Scientist: The target is a DUF2267 domain-containing protein from Nostocales: MEYEQFLDAASQLPFIPDRETADAAVKAVLGILASKLDEEQAHQLTDNLPEPLNYQRLHSHQARKLPISADEYIAVICEQFKLDDIQASELIQETLRVTKEAVKDKIQELTSRLPADWSALIEAA

The starting binder is a nanobody, numbered sequentially along its chain: EVQLVESGGGVVQPGGSLRLSCVASRITYPFFLMAWYRQTPGNQRDWLATINLLGGTNYADSVKGRFTVSRDNAKNTVYLQMNSLRPEDTALYYCRDELLDYWGQGTLVTVSS

Structure prediction before any mutation:
Amino acid sequence: MEYEQFLDAASQLPFIPDRETADAAVKAVLGILASKLDEEQAHQLTDNLPEPLNYQRLHSHQARKLPISADEYIAVICEQFKLDDIQASELIQETLRVTKEAVKDKIQELTSRLPADWSALIEAA
Amino acid sequence: EVQLVESGGGVVQPGGSLRLSCVASRITYPFFLMAWYRQTPGNQRDWLATINLLGGTNYADSVKGRFTVSRDNAKNTVYLQMNSLRPEDTALYYCRDELLDYWGQGTLVTVSS
């Protein structure tokens, strides 16, 4: 799985205007997801992802223990990228779809330890 | 293209306080995961503190309890409040976007009599 596939998926969305925004969006979606993960889970996520989506970028030094719901996740993406709820959900879903292709069967192990709202969000992707 | 601009550095006596600011220039850029680093001559940049989009923070042991990172989303600004400053805190201070790997130019803090 190449990083270009993540950028291509985000860039197909009509509200993502350029590749710089796609890059920022992919990193934001996965960086916020990683904020829910402990160290073991973050490695499970990142070990199968292409550069530059590595553990150091997505999880190292990241503040932990801020509870964030799946609805708050969507709201954060809305605020940061000036999107409505539908657009933010589409961006998250497309990025997670490609992530699930990269992580394959390990995605079930990852989601089994997440709160139900997060598990449902990831499974729906 | 993101521009990060630090300000607020200067000369302060031991035991004093300073507040550094880091302003991000692009409105479409997610001000998601921001960090402060410092560098003394001849050394690598040392990580000090990180703040995420939701205000969650993490600190290096060397500054925990003395330094506080905060953010003002309306101004696209991250702050570093530095209290109980010591001569060993003298350094060039940088803000960094951790996810996108952008660095500011730095602001100099000197702690001396």
């Amino acid at each position: 799985m190449e990083y270009e596939q993540f950028l291509d998926a985000a860039s197909q969305l009509p509200f993502i205007p350029d590749r710089e925004t796609a890059d920022a969006a992919v990193k934001a979606v996965l960086g916020i997801l990683a904020s829910k993960l402990d160290e073991e889970q973050a490695h499970q996520l990142t070990d199968n992802l292409p550069e530059p989506l590595n553990y150091q970028r997505l999880h190292s030094h990241q503040a932990r223990k801020l509870p964030i719901s799946a609805d708050e996740y969507i709201a954060v993406i809305c605020e940061q990228f000036k999107l409505d709820d539908i657009q933010a959900s589409e961006l998250i879903q497309e990025t997670l779809r490609v992530t699930k292709e990269a992580v394959k069967d390990k995605i079930q192990e990852l989601t089994s330890r997440l709160p139900a709202d997060w598990s449902a969000l990831i499974e729906a992707a | 293209e993101v521009q990060l601009v630090e300000s607020g550095g200067g000369v302060v006596q031991p035991g004093g306080s300073l507040r550094l600011s880091c302003v991000a220039s692009r409105i479409t850029y997610p001000f998601f995961l921001m960090a402060w680093y410092r560098q003394t001559p001849g050394n690598q940049r040392d990580w000090l503190a990180t703040i995420n989009l939701l205000g969650g923070t993490n600190y290096a042991d060397s500054v925990k309890g003395r330094f506080t990172v905060s953010r003002d989303n309306a101004k696209n600004t991250v702050y570093l409040q530095m209290n109980s400053l010591r001569p060993e805190d003298t350094a060039l201070y940088y803000c960094r976007d951790e996810l996108l790997d952008y660095w500011g130019q730095g602001t100099l803090v000197t702690v001396s009599s």

Where does it sit?

Colleague: Against several target helices and the loop around target His61. The structures are computed, and every verdict on binding is a prediction from a modelled interface, not a measurement. Each trial is compared with the working design, which only an improvement replaces.

Scientist: Tell me whether the binder mutations Asn58→Leu and Asp101→Arg leave binding better or worse.

Colleague: Far worse, by prediction. Asn58 in CDR2 rests on target Ala63, and Asp101 in CDR3 grazes target Arg57; the variant has no reliable pose. Two neighbouring arginines might repel, but either mutation could be responsible.

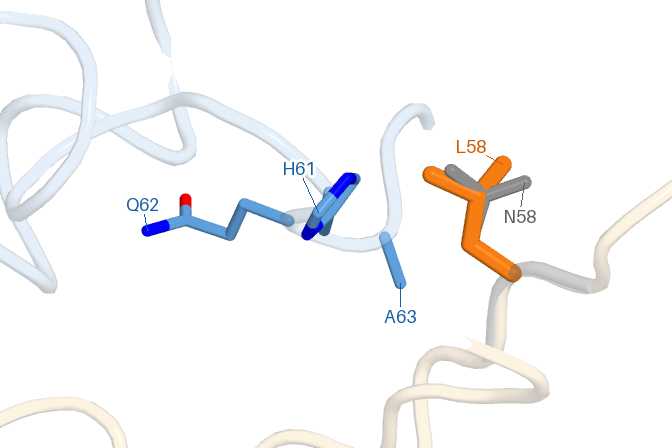
Asn58→Leu laid onto the earlier pose near target His61, Gln62 and Ala63, with the old side chain gray, the new orange and the target blue. Only one of the repeated predictions is pictured each time, with dashes for its possible hydrogen bonds; the text follows the consensus of the predictions, so the two can differ.

Scientist: Is Pro30→Phe with Leu100→Ser an improvement?

Colleague: No, a predicted step backward. Pro30 in CDR1 has no lasting contact, while Leu100 in CDR3 lies against target Ala24. The variant's placement is uncertain, so contacts can't explain the loss.

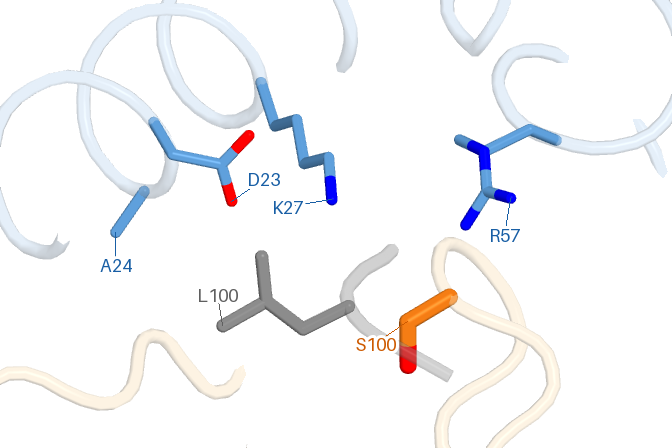
Leu100→Ser near target Ala24, Lys27 and Arg57.

Scientist: With Arg26→His and Thr50→Ile, does it bind more tightly?

Colleague: No, predicted binding is essentially unchanged. Neither residue at CDR1 position 26 engages the target steadily. In CDR2, isoleucine, branched like threonine, keeps the contact with target His61.

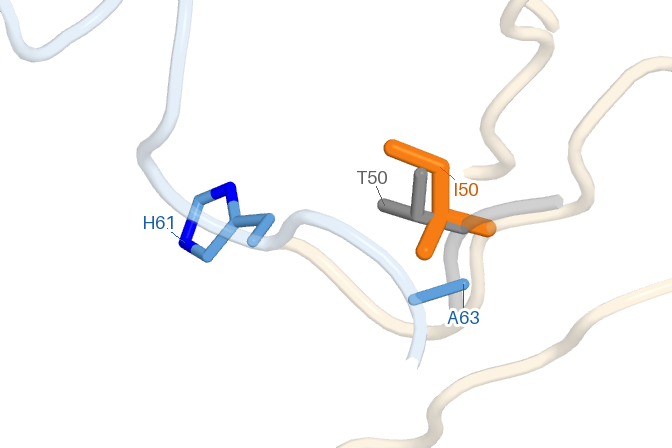
Thr50→Ile near target His61 and Ala63.

Scientist: Would Gly56→Asp hold the target more firmly?

Colleague: No, about as firmly in the model. This CDR2 glycine brushes target Ala63. Aspartate forms a salt bridge with target Arg64, and binder Asn58 gains a hydrogen bond to target His61's backbone. Perhaps the cost of shedding water offsets these gains.

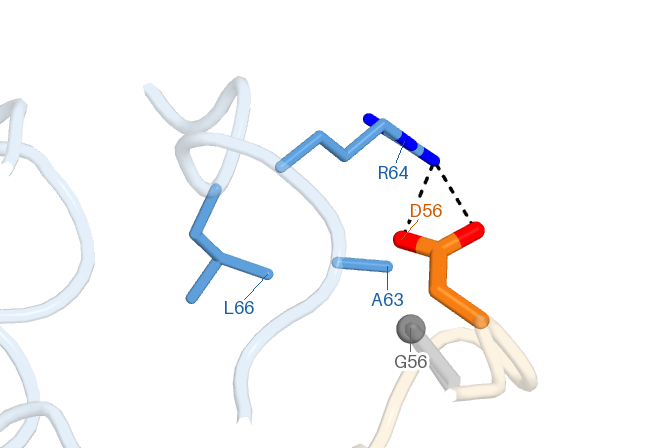
Gly56→Asp near target Ala63, Arg64 and Leu66.

Scientist: Is Leu100→Ser alone better or worse?

Colleague: Neither; predicted binding looks about equal. Serine only skims target Ala24 and Lys27, while binder Phe32 gains contact with target Val76. Leucine seems dispensable, so the earlier loss probably involves Phe30, alone or in combination.

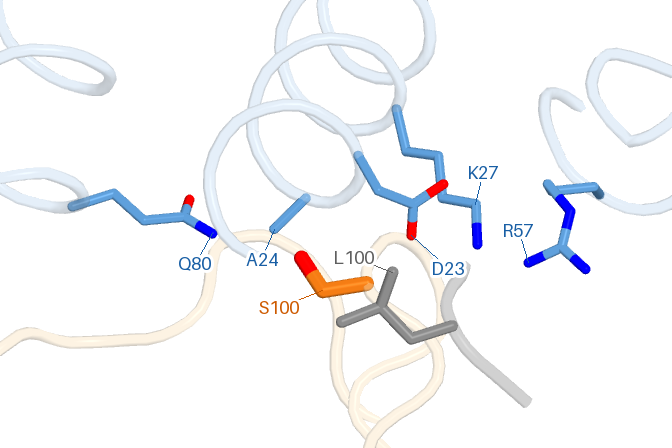
Leu100→Ser near target Ala24, Lys27 and Arg57.

Scientist: Does Asn52→Leu with Leu100→Glu improve on the working design?

Colleague: No, it's a large predicted setback. Asn52 in CDR2 leans on target Leu66, and the variant finds no dependable pose. Losing a polar amide or placing charge beside target Ala24 could each be costly.

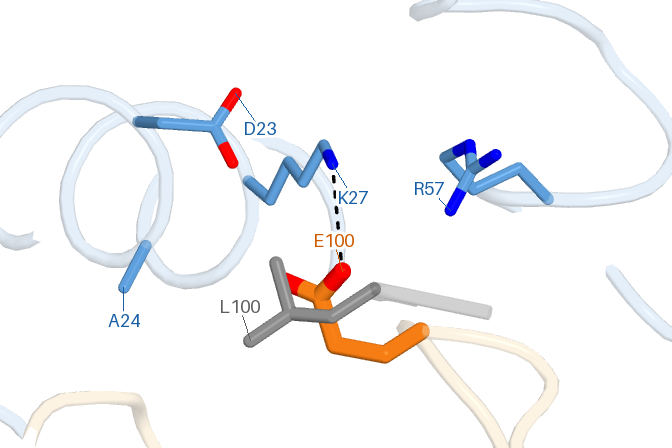
Leu100→Glu near target Asp23, Ala24 and Lys27.

Scientist: Does the Leu53→Val variant bind more tightly?

Colleague: No, the prediction hardly moves. The shorter CDR2 side chain still meets target Val76 and also touches Gln80, so either hydrophobic residue seems adequate.

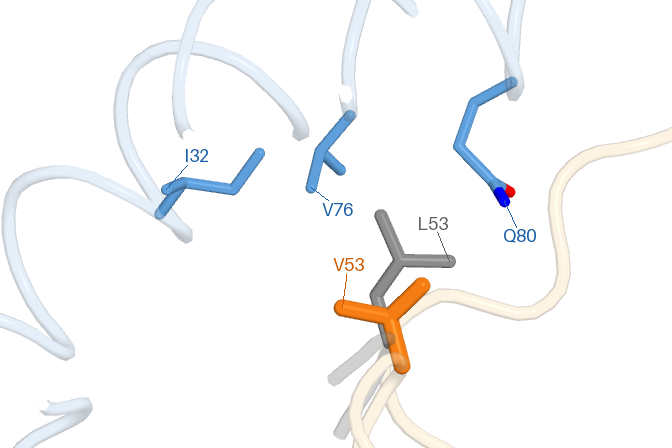
Leu53→Val near target Ile32, Val76 and Gln80.

Scientist: Would Asn52→Ser with Tyr102→Met give a firmer hold?

Colleague: No, a looser one is expected. Asn52 touches target Leu66 and CDR3's Tyr102 grazes target Glu20, but the variant can't be placed with confidence. Both Asn52 replacements accompany losses, though neither is isolated.

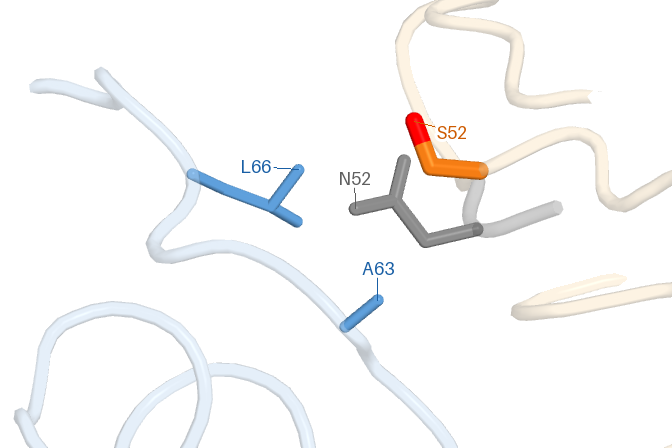
Asn52→Ser near target Ala63 and Leu66.

Scientist: Tell me whether Phe31→Gln helps or hurts.

Colleague: It helps predicted binding and joins the working design. Phe31 in CDR1 has no stable contact, and glutamine merely brushes target Gln80. However, binder Tyr29 now packs against target Phe81, and binder Phe32 against target Val76. The benefit may be indirect, with the loop settling better.

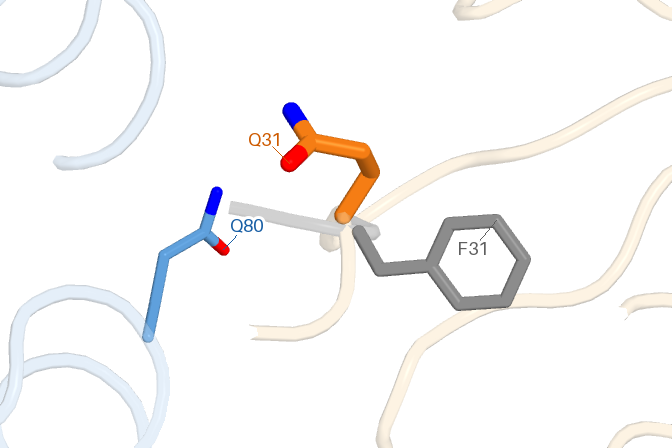
Phe31→Gln near target Gln80.

Scientist: Is Pro30→Ile with Gly56→Ile an improvement?

Colleague: Yes, a predicted improvement, and both carry forward. Pro30 grazes target Glu79 and Gln80, whereas Ile30 hydrogen-bonds to Gln80, including backbone to backbone; proline lacks the backbone NH to donate such a bond. Position 56 goes from no steady contact to lightly touching target Leu66 and Pro67. Binder Val2's backbone gains a bond to target Glu20, though binder Tyr29 leaves Gln80. Neither mutation can take sole credit.

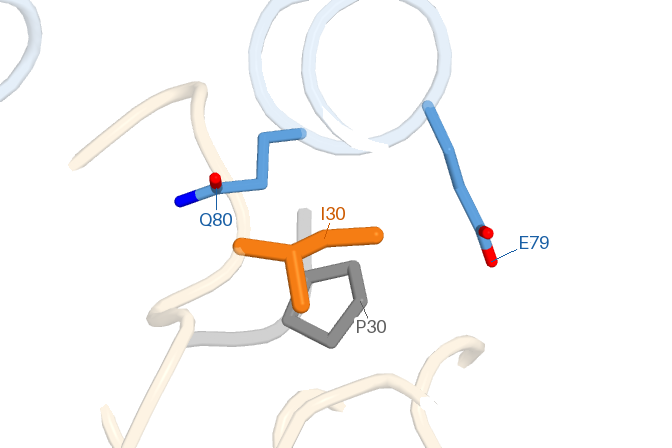
Pro30→Ile near target Glu79 and Gln80.

Scientist: Does Thr28→Trp tighten binding?

Colleague: No, predicted binding is much weaker. This CDR1 threonine skims target Gln80 and Lys82. Tryptophan lies against Lys82, but binder Tyr29 loses target Ala24 and Phe81, and binder Ile30 loses its backbone-to-backbone bond. The bulky ring probably displaces the loop.

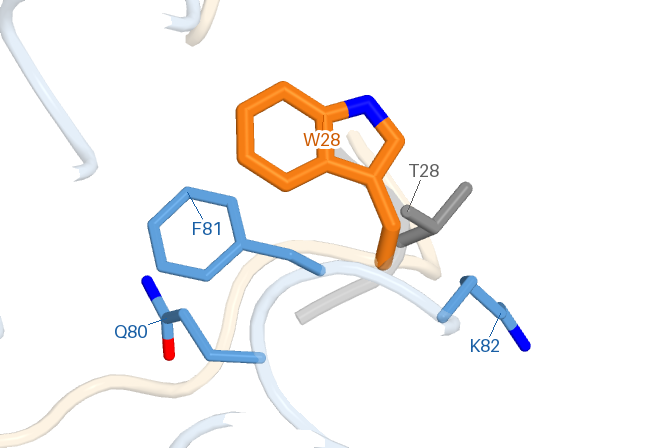
Thr28→Trp near target Gln80, Phe81 and Lys82, with the old binder laid onto the new pose.

Scientist: Would Ile27→Trp with Asp101→Glu grip more firmly?

Colleague: No, less firmly in the model. Ile27 in CDR1 grazes target Glu20; tryptophan finds no steady partner. Glutamate keeps the salt bridge that Asp101 now makes with target Arg57, adding packing, and binder Ile30 gains target Glu79. But binder Glu1 and Val2 lose hydrogen bonds to target Glu20, as does binder Tyr37 to target His61, which may outweigh those gains.

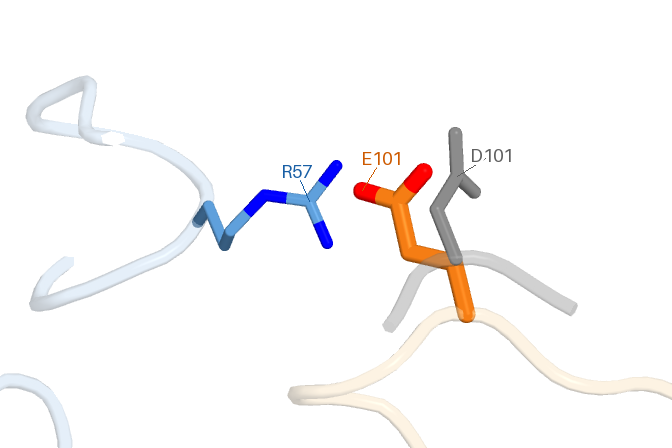
Asp101→Glu near target Arg57.

Scientist: Do Tyr29→Thr and Asn58→Ile leave binding better or worse?

Colleague: Far worse, as predicted binding goes. Tyr29 spans target Ala24 and Phe81, while the smaller threonine just reaches Gln80. Asn58 brushes target His61 and Ala63; isoleucine brushes only His61. Binder Ile30's backbone-to-backbone bond disappears, as do bonds from binder Tyr37 and Glu98 to His61. A new salt bridge from binder Arg26 to target Glu20 apparently can't compensate.

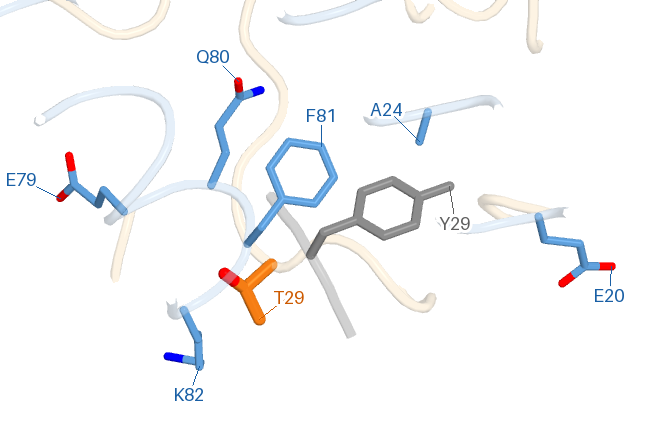
Tyr29→Thr near target Ala24, Gln80 and Phe81.

Scientist: Is Leu99→Phe with Leu100→Gly an improvement?

Colleague: Yes, by prediction, and both enter the working design. Leu99 in CDR3 contacts target Lys27, Gly31 and Leu58. Phenylalanine keeps these and the backbone bond to target Arg57, and adds Ala28 and Gln62. Glycine gives up Leu100's packing on target Ala24 and Lys27 and its bond to Arg57, while binder Arg96 comes close to Arg57's like charge. The ring plausibly fills the site better, perhaps with glycine making room.

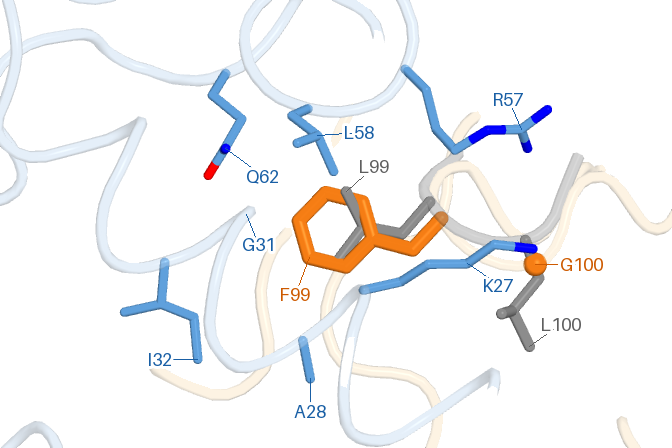
Leu99→Phe and Leu100→Gly near target Lys27, Ala28, Gly31, Arg57, Leu58 and Gln62.

Scientist: With Gln31→Leu and Asn58→Asp, is binding tighter?

Colleague: No, it's predicted to be far weaker. In the working design, Gln31 skims target Gln80, and Asn58 hydrogen-bonds to the backbone of target His61 and Gln62. The variant has no trustworthy pose to show which change matters.

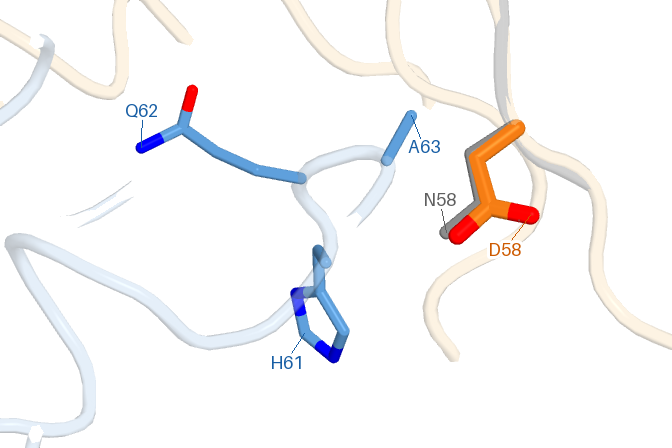
Asn58→Asp laid onto the earlier pose near target His61, Gln62 and Ala63.

Scientist: Would Asn58→Asp by itself hold more firmly?

Colleague: No, far less firmly in the model. Aspartate rests against target His61 without those backbone bonds, and the binder shifts. Its Tyr29 picks up target Thr21 and its Phe32 trades target Val76 for Gly31, while Leu33 loses target Gln62 and Ile30 its backbone-to-backbone bond. Asparagine's amide can donate hydrogen bonds, unlike the side chains of aspartate, leucine or isoleucine, which may explain why every replacement accompanies a large loss.

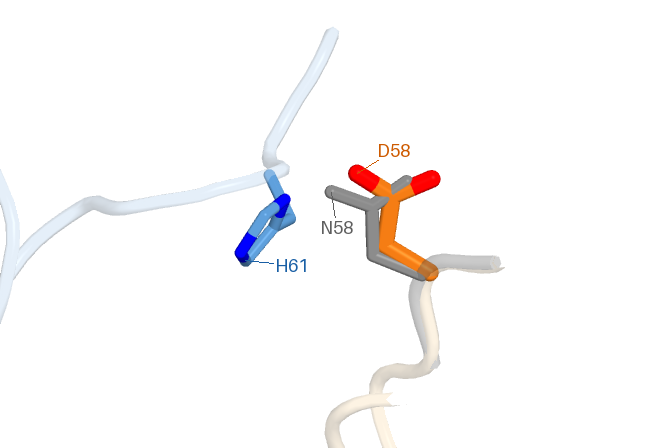
Asn58→Asp near target His61, with the old binder laid onto the new pose.

Scientist: Which design is best overall?

Colleague: The one carrying Pro30→Ile, Phe31→Gln, Gly56→Ile, Leu99→Phe and Leu100→Gly, with a confidently modelled interface and far better predicted binding than the start: EVQLVESGGGVVQPGGSLRLSCVASRITYIQFLMAWYRQTPGNQRDWLATINLLGITNYADSVKGRFTVSRDNAKNTVYLQMNSLRPEDTALYYCRDEFGDYWGQGTLVTVSS

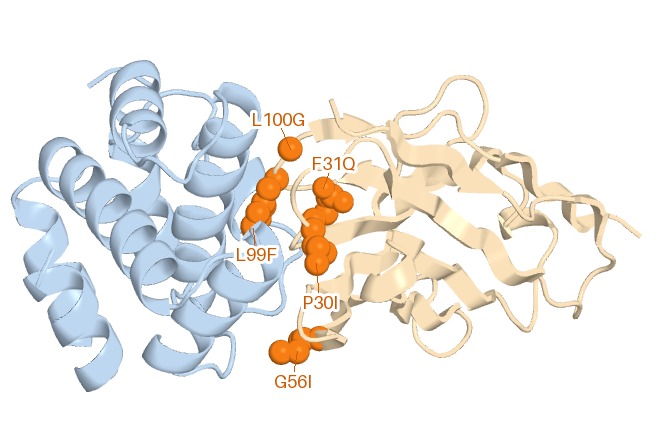
The final complex, with the target pale blue, the binder pale orange and the changed side chains as orange spheres.

Scientist: What does this target want from a binder?

Colleague: The predictions favor aromatic side chains at binder position 29, against target Ala24 and Phe81; at 32, against Ile32, Leu66 and Val76; and at 99, beside Ala28 and Gly31, paired with glycine at 100. They favor glutamine over phenylalanine at 31, and isoleucine at 30, whose backbone bonds to target Gln80, paired with isoleucine at 56.

Around target His61, they favor keeping binder Tyr37, Trp47 and especially Asn58's amide. An acidic residue at 101 complements target Arg57, and position 53 accepts leucine or valine. They argue against tryptophan at 28 and aspartate at 58 and, less certainly because those mutations come in pairs, against bulky rings at 27 or 30, shrinking Tyr29 or replacing Asn52.